Shaping a minibinder for a nicotinate-nucleotide adenylyltransferase

The target is a probable nicotinate-nucleotide adenylyltransferase from Acidobacteriota. The site is a mostly helical surface, bordered by loops and a short strand, which an 86-residue minibinder meets with its second and third helices.

Target: MNVALFGGTFDPIHSGHLSAARAAMKSFSLDRILFIPASLPPHKRARPRTGFAHRYAMVTLACAGVPQFVPSLLEAPEESGGEPNYTILTVRRVAALLGPPDRLSFLIGADAFLDLPHWREWVALLDACDFIIVSRPGFPIAEIAKVVPPELQAGPGTDNRIPLRRTALHLLTTVEADVSSSGVRRRAAEGKSLAGLVPDAVADYIQKQGLFRHEHEAK

Starting binder: MAKKILERLEELKKKYKGKLKLQEALSSAEFVILNLERFKNDESLVKALKYLFKIIEKLFKKYGDEGKKDFEELKKEFDEIIKKIS

Structure prediction before any mutation:
Amino acid sequence: MNVALFGGTFDPIHSGHLSAARAAMKSFSLDRILFIPASLPPHKRARPRTGFAHRYAMVTLACAGVPQFVPSLLEAPEESGGEPNYTILTVRRVAALLGPPDRLSFLIGADAFLDLPHWREWVALLDACDFIIVSRPGFPIAEIAKVVPPELQAGPGTDNRIPLRRTALHLLTTVEADVSSSGVRRRAAEGKSLAGLVPDAVADYIQKQGLFRHEHEAK
Amino acid sequence: MAKKILERLEELKKKYKGKLKLQEALSSAEFVILNLERFKNDESLVKALKYLFKIIEKLFKKYGDEGKKDFEELKKEFDEIIKKIS
């Protein structure tokens, strides 16, 4: 089974996330993508104001009707015991459920990947799973290579792949998305339509739950 | 069927007005229920609903015997929906 993990705050999940997931699924023949909303992201600036139950509900609505998109409670408050959701711990828990024919990848945006050296046990994380790195067209793979310790690199890469000693990094540059969670939150606060920016069920959820009404009053 | 649980959820949202975490959980569950038919009882939506009901149970326990009784009545409606889907 070929599985990818897609971690994030998802505050809210939007069409950019879903487009990236669809492109990754097609390009790497993924059987499942686990969408894993974080309850307590490690970086304080990434911590969402919207409660986990809301974000999980929206992820579930966005994944509904797509069997390969699996909402996950792996980083729910009940699972973390009050600790930040460190990706290495989540990857290890999923890897423990997989066997030798199975493949594990982590789906991530390029900007977040460039910050990887600040992640807990990030070198072990590079050994634990492949990375599918989503970026704008024209993003140079050399920027990805700069992050990786030379001792982990296992040979010459291509314009979209860097082999590592146990795993590989894959650059997926065919995805175009001009949607961001902060942009969606701002539009919701202004009472503007979210059509085309999030799935209809997610837009309905945001409106009926009154989410993001105070976005521009944050902090 | 679904109409009963939705009416119960609205009654509880009014009864526990001001209890923000409980309001959030009840509203999330209500909205998932509203979308079950739309998505043909999608397995992930059912799983999400079960998770939300565990959260709701924990929150009702904070309101003593009255909260426990209110949850037990809501749970009966929930169990009927789950049994019908199964």

Every structure here, and every verdict on whether a mutation helps or hurts binding, is computed rather than measured. Each mutant is made from, and compared with, the best design so far, called the working design. Mutations are always in the binder.

Q: Is the A48I mutant predicted to bind more strongly or more weakly than the starting design?

A: Much more weakly. Ala48, on helix 3, rests against the target's Tyr56 and Thr60. Isoleucine keeps both and also reaches Ala57, but its branched bulk probably crowds a spot where the helices sit close.

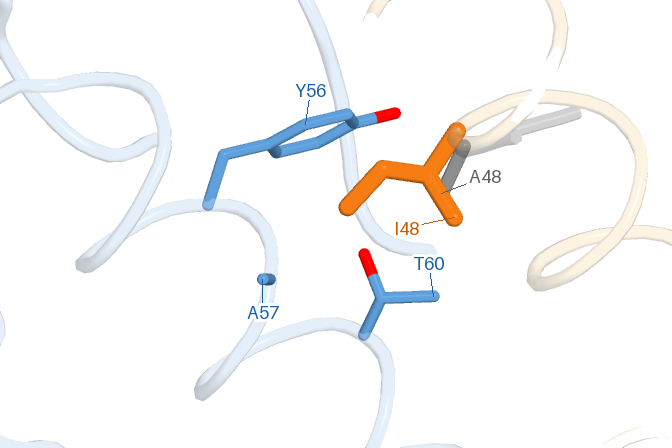
A48I, with the old side chain in gray, the new one in orange, and target residues Tyr56, Ala57 and Thr60 in blue. Each close-up shows one of several predicted models, with close polar atoms joined by dashes; only those that persist from model to model count as bonds in the text.

Q: Is predicted binding impaired by D42G?

A: Yes, severely. Asp42, in the loop between helices 2 and 3, touches the target's Ala64 and hydrogen-bonds to the backbone of Gly65. Glycine makes no lasting contact, and its flexibility may also loosen the loop.

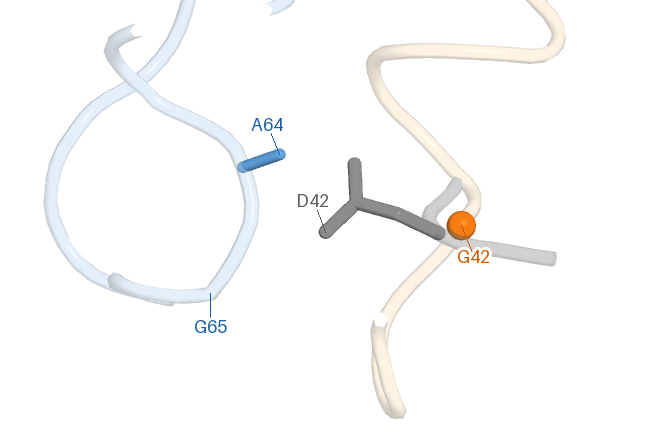
D42G beside target residues Ala64 and Gly65.

Q: Does K47F+Y51E make the design a weaker binder in the prediction?

A: Yes, far weaker, with no reliable bound arrangement. On helix 3, Lys47 only grazes the target's Tyr56, whereas Tyr51 lies against Phe52, Tyr56, Leu73 and Glu78 and hydrogen-bonds to Glu78. Swapping that ring for an acid near another acid is a plausible cause, though the mutations are not tested separately.

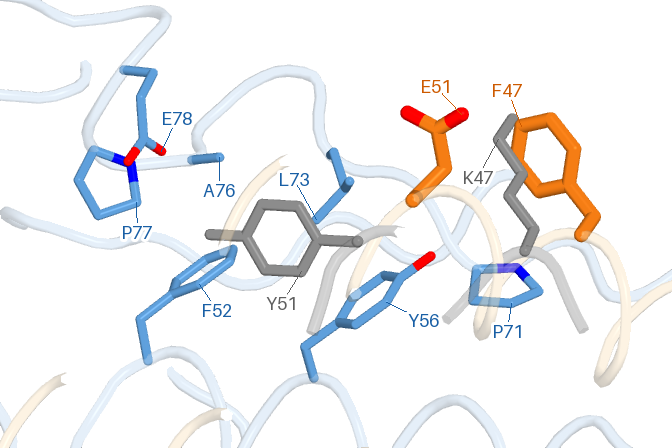
K47F+Y51E with target residues including Phe52, Tyr56, Leu73 and Glu78.

Q: Is L45Q expected to give a stronger or weaker binder?

A: A much weaker one, which the model cannot place with confidence. Leu45, on helix 3, covers the target's Thr60, Leu61 and Ala64. This largely nonpolar patch probably offers too little to satisfy glutamine's amide.

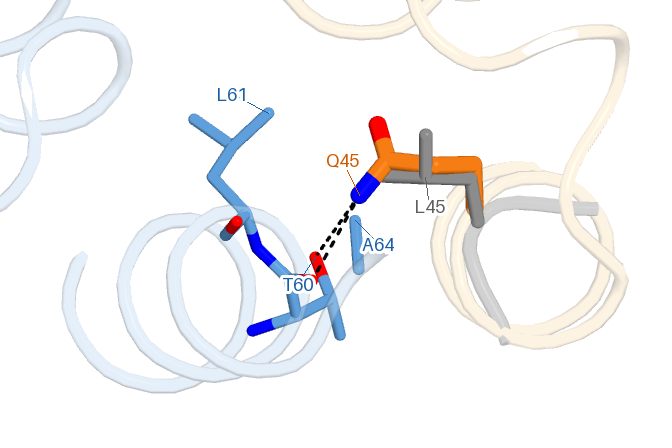
L45Q with target residues Thr60, Leu61 and Ala64.

Q: Does modelled binding suffer with S27T+S28Y?

A: Yes, greatly, and no dependable complex emerges. On helix 2, Ser27 has a backbone hydrogen bond with the target's Gln209, and Ser28 bonds to His54 and Tyr205. Tyrosine may be too large for the second serine's niche, but the threonine could also contribute.

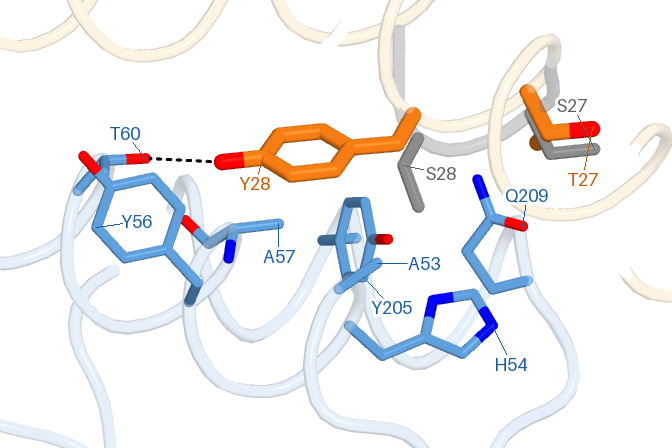
S27T+S28Y with target residues including His54, Tyr205 and Gln209.

Q: Does F31Q weaken the predicted hold on the target?

A: No, it strengthens it. Phe31, on helix 2, lies against the target's Leu61, Asp204, Tyr205 and Lys208. Glutamine gives up Leu61 and Asp204, keeps the other two and adds Gln209. An amide may suit this polar edge better than a greasy ring. The working design now carries F31Q.

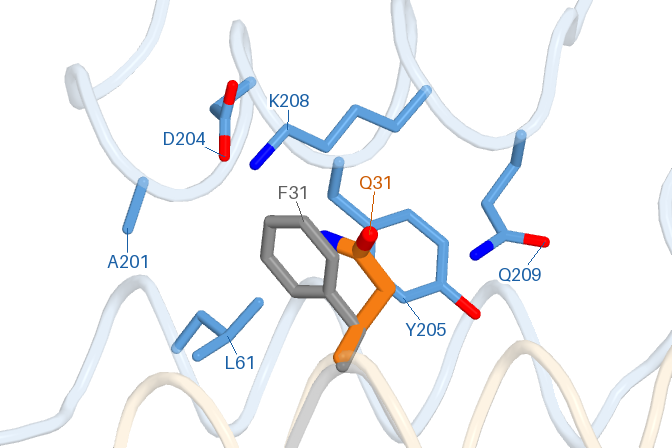
F31Q among target residues including Leu61, Asp204, Tyr205, Lys208 and Gln209.

Q: Is the E24H mutant computed to be stronger or weaker than the working design?

A: Far weaker. At this helix 2 position, both glutamate and histidine touch the target's His54, so the contacts do not explain the drop. The negative charge or the flexible reach of glutamate may matter.

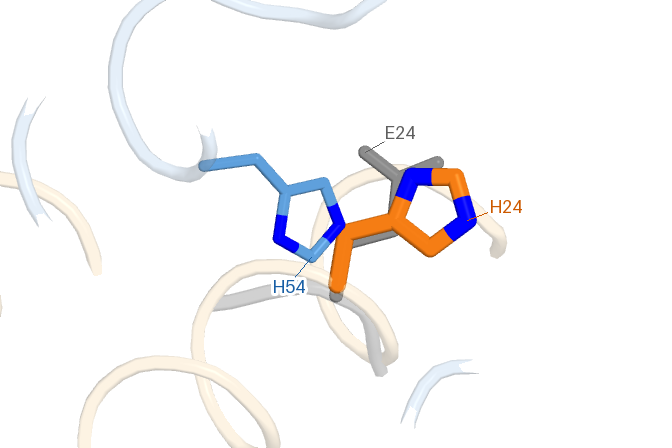
E24H next to target residue His54.

Q: Is binding expected to be impaired by E24W+A48V?

A: Yes, heavily, leaving the binder's position uncertain. A bulky ring replaces the glutamate beside the target's His54, and a branched side chain replaces the alanine against Tyr56 and Thr60. Both positions have already resisted a single mutation, so either could be responsible.

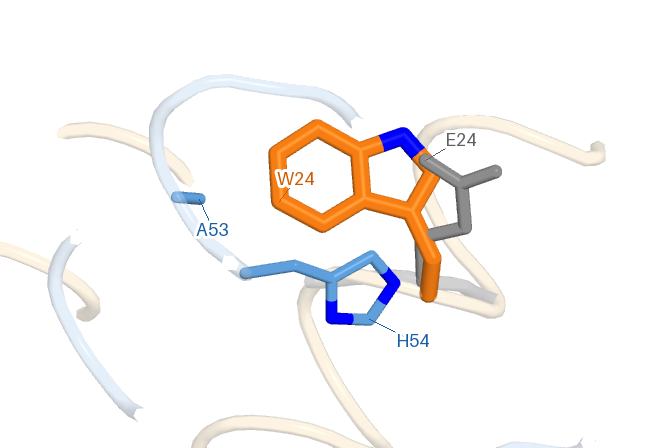
E24W, laid onto the earlier design's pose, with target residues Ala53 and His54.

Q: Does Q31M+F39I make this a weaker binder in the model?

A: Yes, weaker. Methionine keeps the target's Tyr205 and Lys208 but trades Gln209 for Asp204. Further along helix 2, Phe39 spans the target's Ala64 and Ala201, while isoleucine reaches only Ala64. The binder's Ser28 gains packing against Tyr205, and its Leu45 loses Leu61. Losing the amide, the ring's reach, or both may explain the decline.

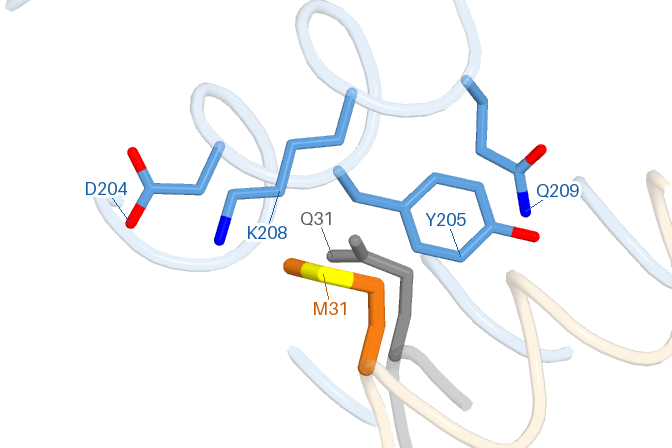
Q31M with target residues Asp204, Tyr205, Lys208 and Gln209.

Q: Is the V32I+S44K mutant predicted to be stronger or weaker?

A: Stronger. Val32, on helix 2, only brushes the target's Ala57, while isoleucine fills in against Ala57, Thr60 and Leu61. On helix 3, lysine keeps serine's contact with the target's Pro71 and adds hydrogen bonds to the backbone of Cys63, Val66 and Phe69, whose carbonyl oxygens suit its positive tip.

The binder's Glu24 and Ser28 also gain bonds to the backbone of target Ala53, although Ser27 loses its backbone bond with Gln209 and Asp42 its touch on Ala64. Neither mutation can be credited alone, and both join F31Q in the working design.

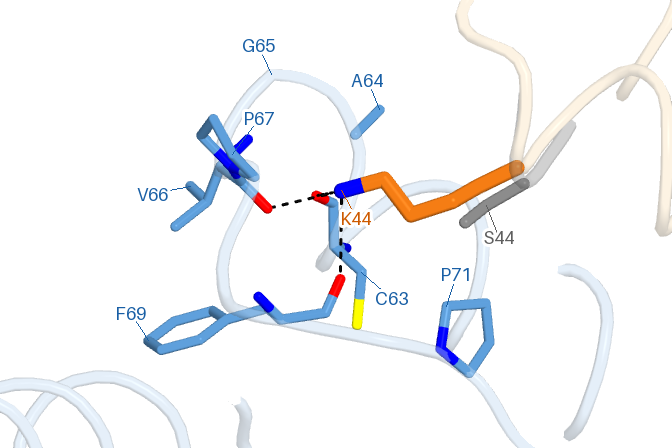
S44K with target residues including Cys63, Val66, Phe69 and Pro71.

Q: Is computed binding impaired by E24S+I32L?

A: Yes, it is. Glu24 now touches the target's Gly51, Ala53 and His54 and bonds to the Ala53 backbone, whereas the shorter serine only hydrogen-bonds to His54. Leucine keeps Ala57 and Leu61 but misses Thr60. The binder's Ser27 also loses a hydrogen bond to Gln209, and its Ser28 lets go of Ala53. Reach and shape may both matter.

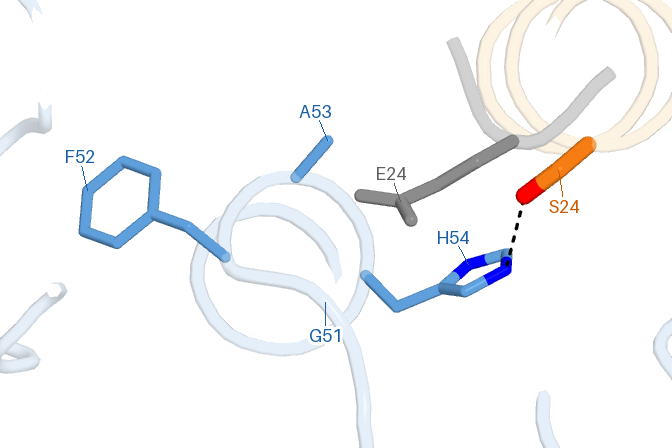
E24S with target residues Gly51, Phe52, Ala53 and His54.

Q: Does L45D+Y51F leave the design a weaker predicted binder?

A: Yes, far weaker, with no trustworthy placement. Aspartate brings a charge to the position facing the target's Thr60 and Leu61, and phenylalanine lacks the hydroxyl that bonds to Glu78. The earlier L45Q result makes the aspartate a suspect, so the hydroxyl's own worth stays unknown.

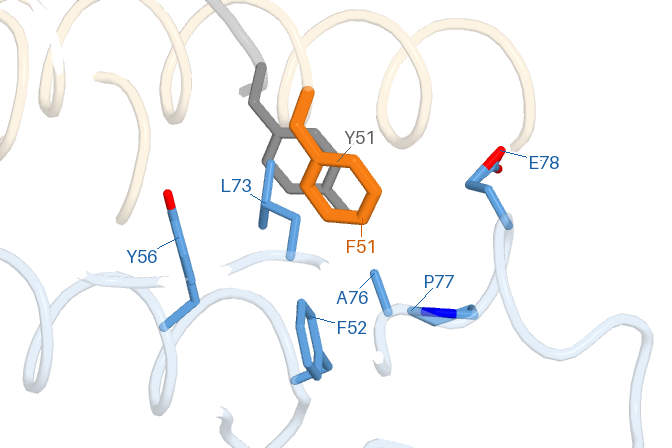
Y51F with target residues including Phe52, Tyr56, Leu73 and Glu78.

Q: Is the Y51R mutant modelled as stronger or weaker than the working design?

A: Much weaker. Arginine keeps the target's Leu73 and forms a salt bridge with Glu79, but abandons Phe52, Tyr56 and Glu78. The binder's Lys44 gains packing on Phe69, while Glu24 loses Ala53 and Ser28 its bond to His54. An exposed salt bridge seems a poor substitute for a well-seated ring.

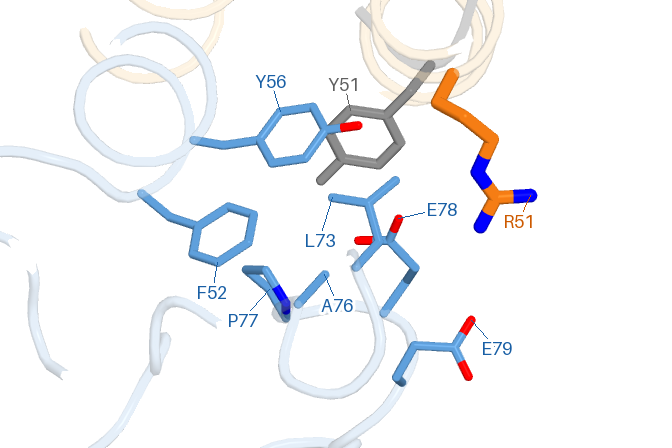
Y51R with target residues including Phe52, Tyr56, Leu73, Glu78 and Glu79.

Q: Does S28D impair binding in the prediction?

A: Yes, it lowers it. Aspartate still hydrogen-bonds to the target's His54 and Tyr205 but loses Ala53. Unlike serine, it cannot ordinarily donate a hydrogen bond to a backbone carbonyl. The binder's Glu24 also loses Gly51 and Ala53, though Ser27 regains its backbone bond with Gln209. A small, neutral hydroxyl appears to fit better.

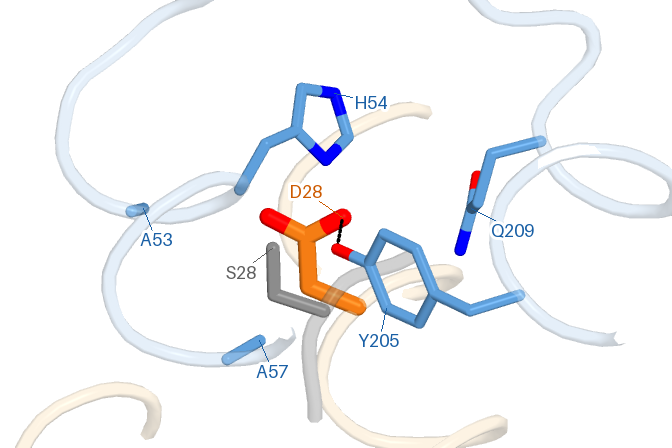
S28D with target residues including Ala53, His54 and Tyr205.

Q: Is E24N+K44L expected to make the binder weaker?

A: Yes, much weaker, and the model settles on no clear complex. Asparagine has neither the length nor the charge of the glutamate beside the target's Ala53 and His54. Leucine cannot reproduce lysine's bonds to the backbone of Cys63, Val66 and Phe69. Either loss could matter.

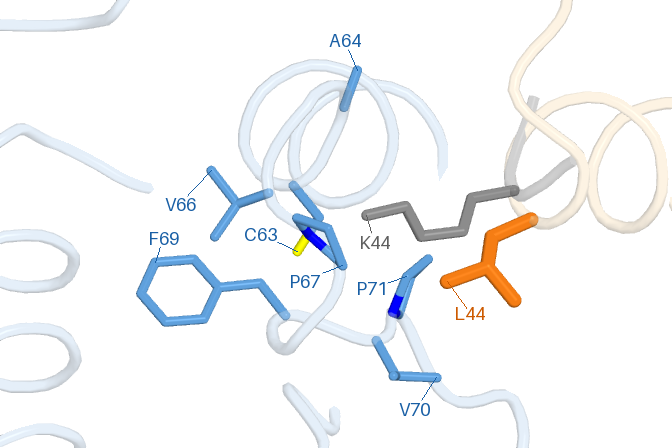
K44L, laid onto the earlier design's pose, with target residues including Cys63, Val66, Phe69 and Pro71.

Q: Is the L45E+A48K mutant a stronger or weaker binder, as computed?

A: Far weaker, without a credible bound structure. The two charges could pair along helix 3, but these positions face the target's Tyr56, Thr60 and Leu61. Burying them there is probably costly, and lysine needs much more room than alanine.

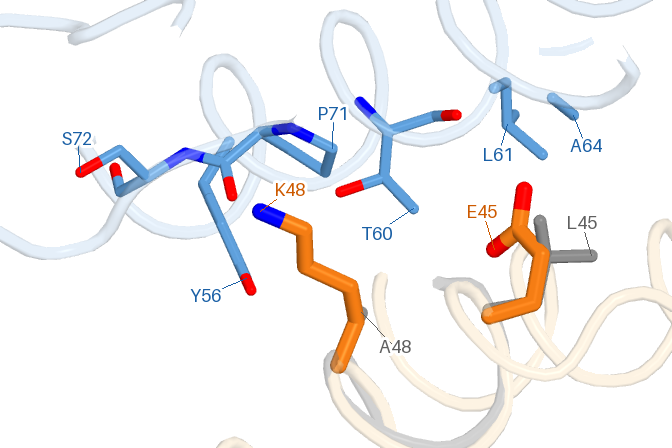
L45E+A48K, laid onto the earlier design's pose, with target residues including Tyr56, Thr60 and Leu61.

Q: Is predicted binding impaired by Y51Q?

A: Yes, sharply. Of tyrosine's partners on the target, glutamine keeps only Leu73. The binder's Leu52 picks up Tyr56, but Glu24 loses Ala53 and Ile32 loses Thr60. As with arginine, removing the ring appears to disturb distant parts of the interface.

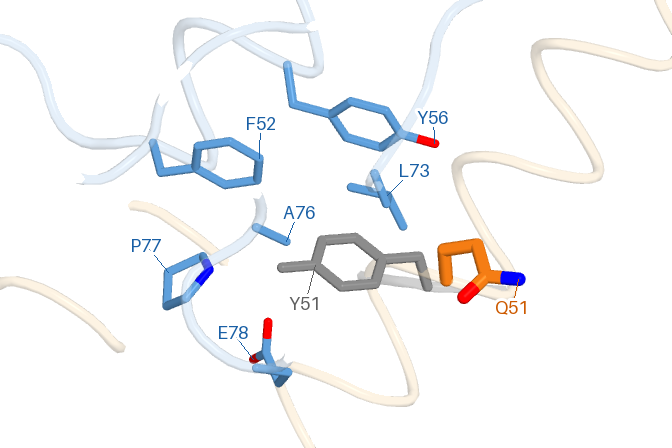
Y51Q with target residues including Phe52, Tyr56, Leu73 and Glu78.

The best design overall carries F31Q+V32I+S44K. It is predicted to bind far better than the starting design, with a confidently modelled interface.

Final binder: MAKKILERLEELKKKYKGKLKLQEALSSAEQIILNLERFKNDEKLVKALKYLFKIIEKLFKKYGDEGKKDFEELKKEFDEIIKKIS

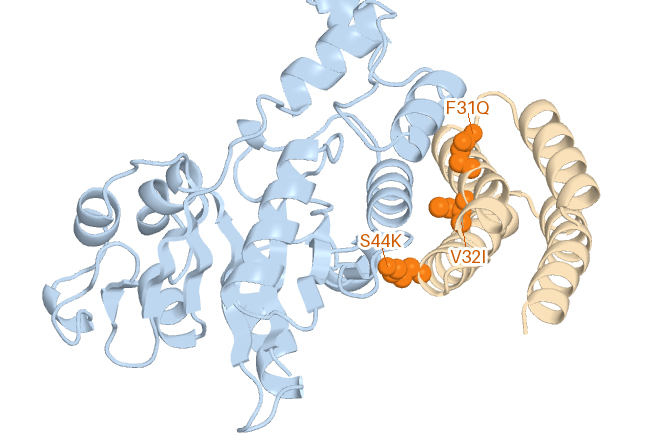
The final complex, with the target in pale blue, the binder in pale orange, and side chains that differ from the start as orange spheres.

The predictions favor a snug, nonpolar center over the target's Tyr56, Ala57, Thr60 and Leu61, supplied by the binder's Leu45, a small Ala48 and Ile32. Beside it, they favor tyrosine at binder position 51, lying against the target's Phe52, Tyr56 and Leu73 and bonding to Glu78.

Around that center, they favor polar side chains of the right length: Glu24 and Ser28 at the target's Ala53 and His54, Gln31 at Tyr205, Lys208 and Gln209, and Asp42 and Lys44 at the backbone from Cys63 to Phe69. The support for Ile32 and Lys44, and for keeping Phe39, comes only from paired mutations.

They argue against polar or charged residues at binder position 45, added bulk at 28 or 48, replacing Glu24 or Asp42, and removing the ring at 51. An added contact or salt bridge is no gain if it comes at the expense of that fit.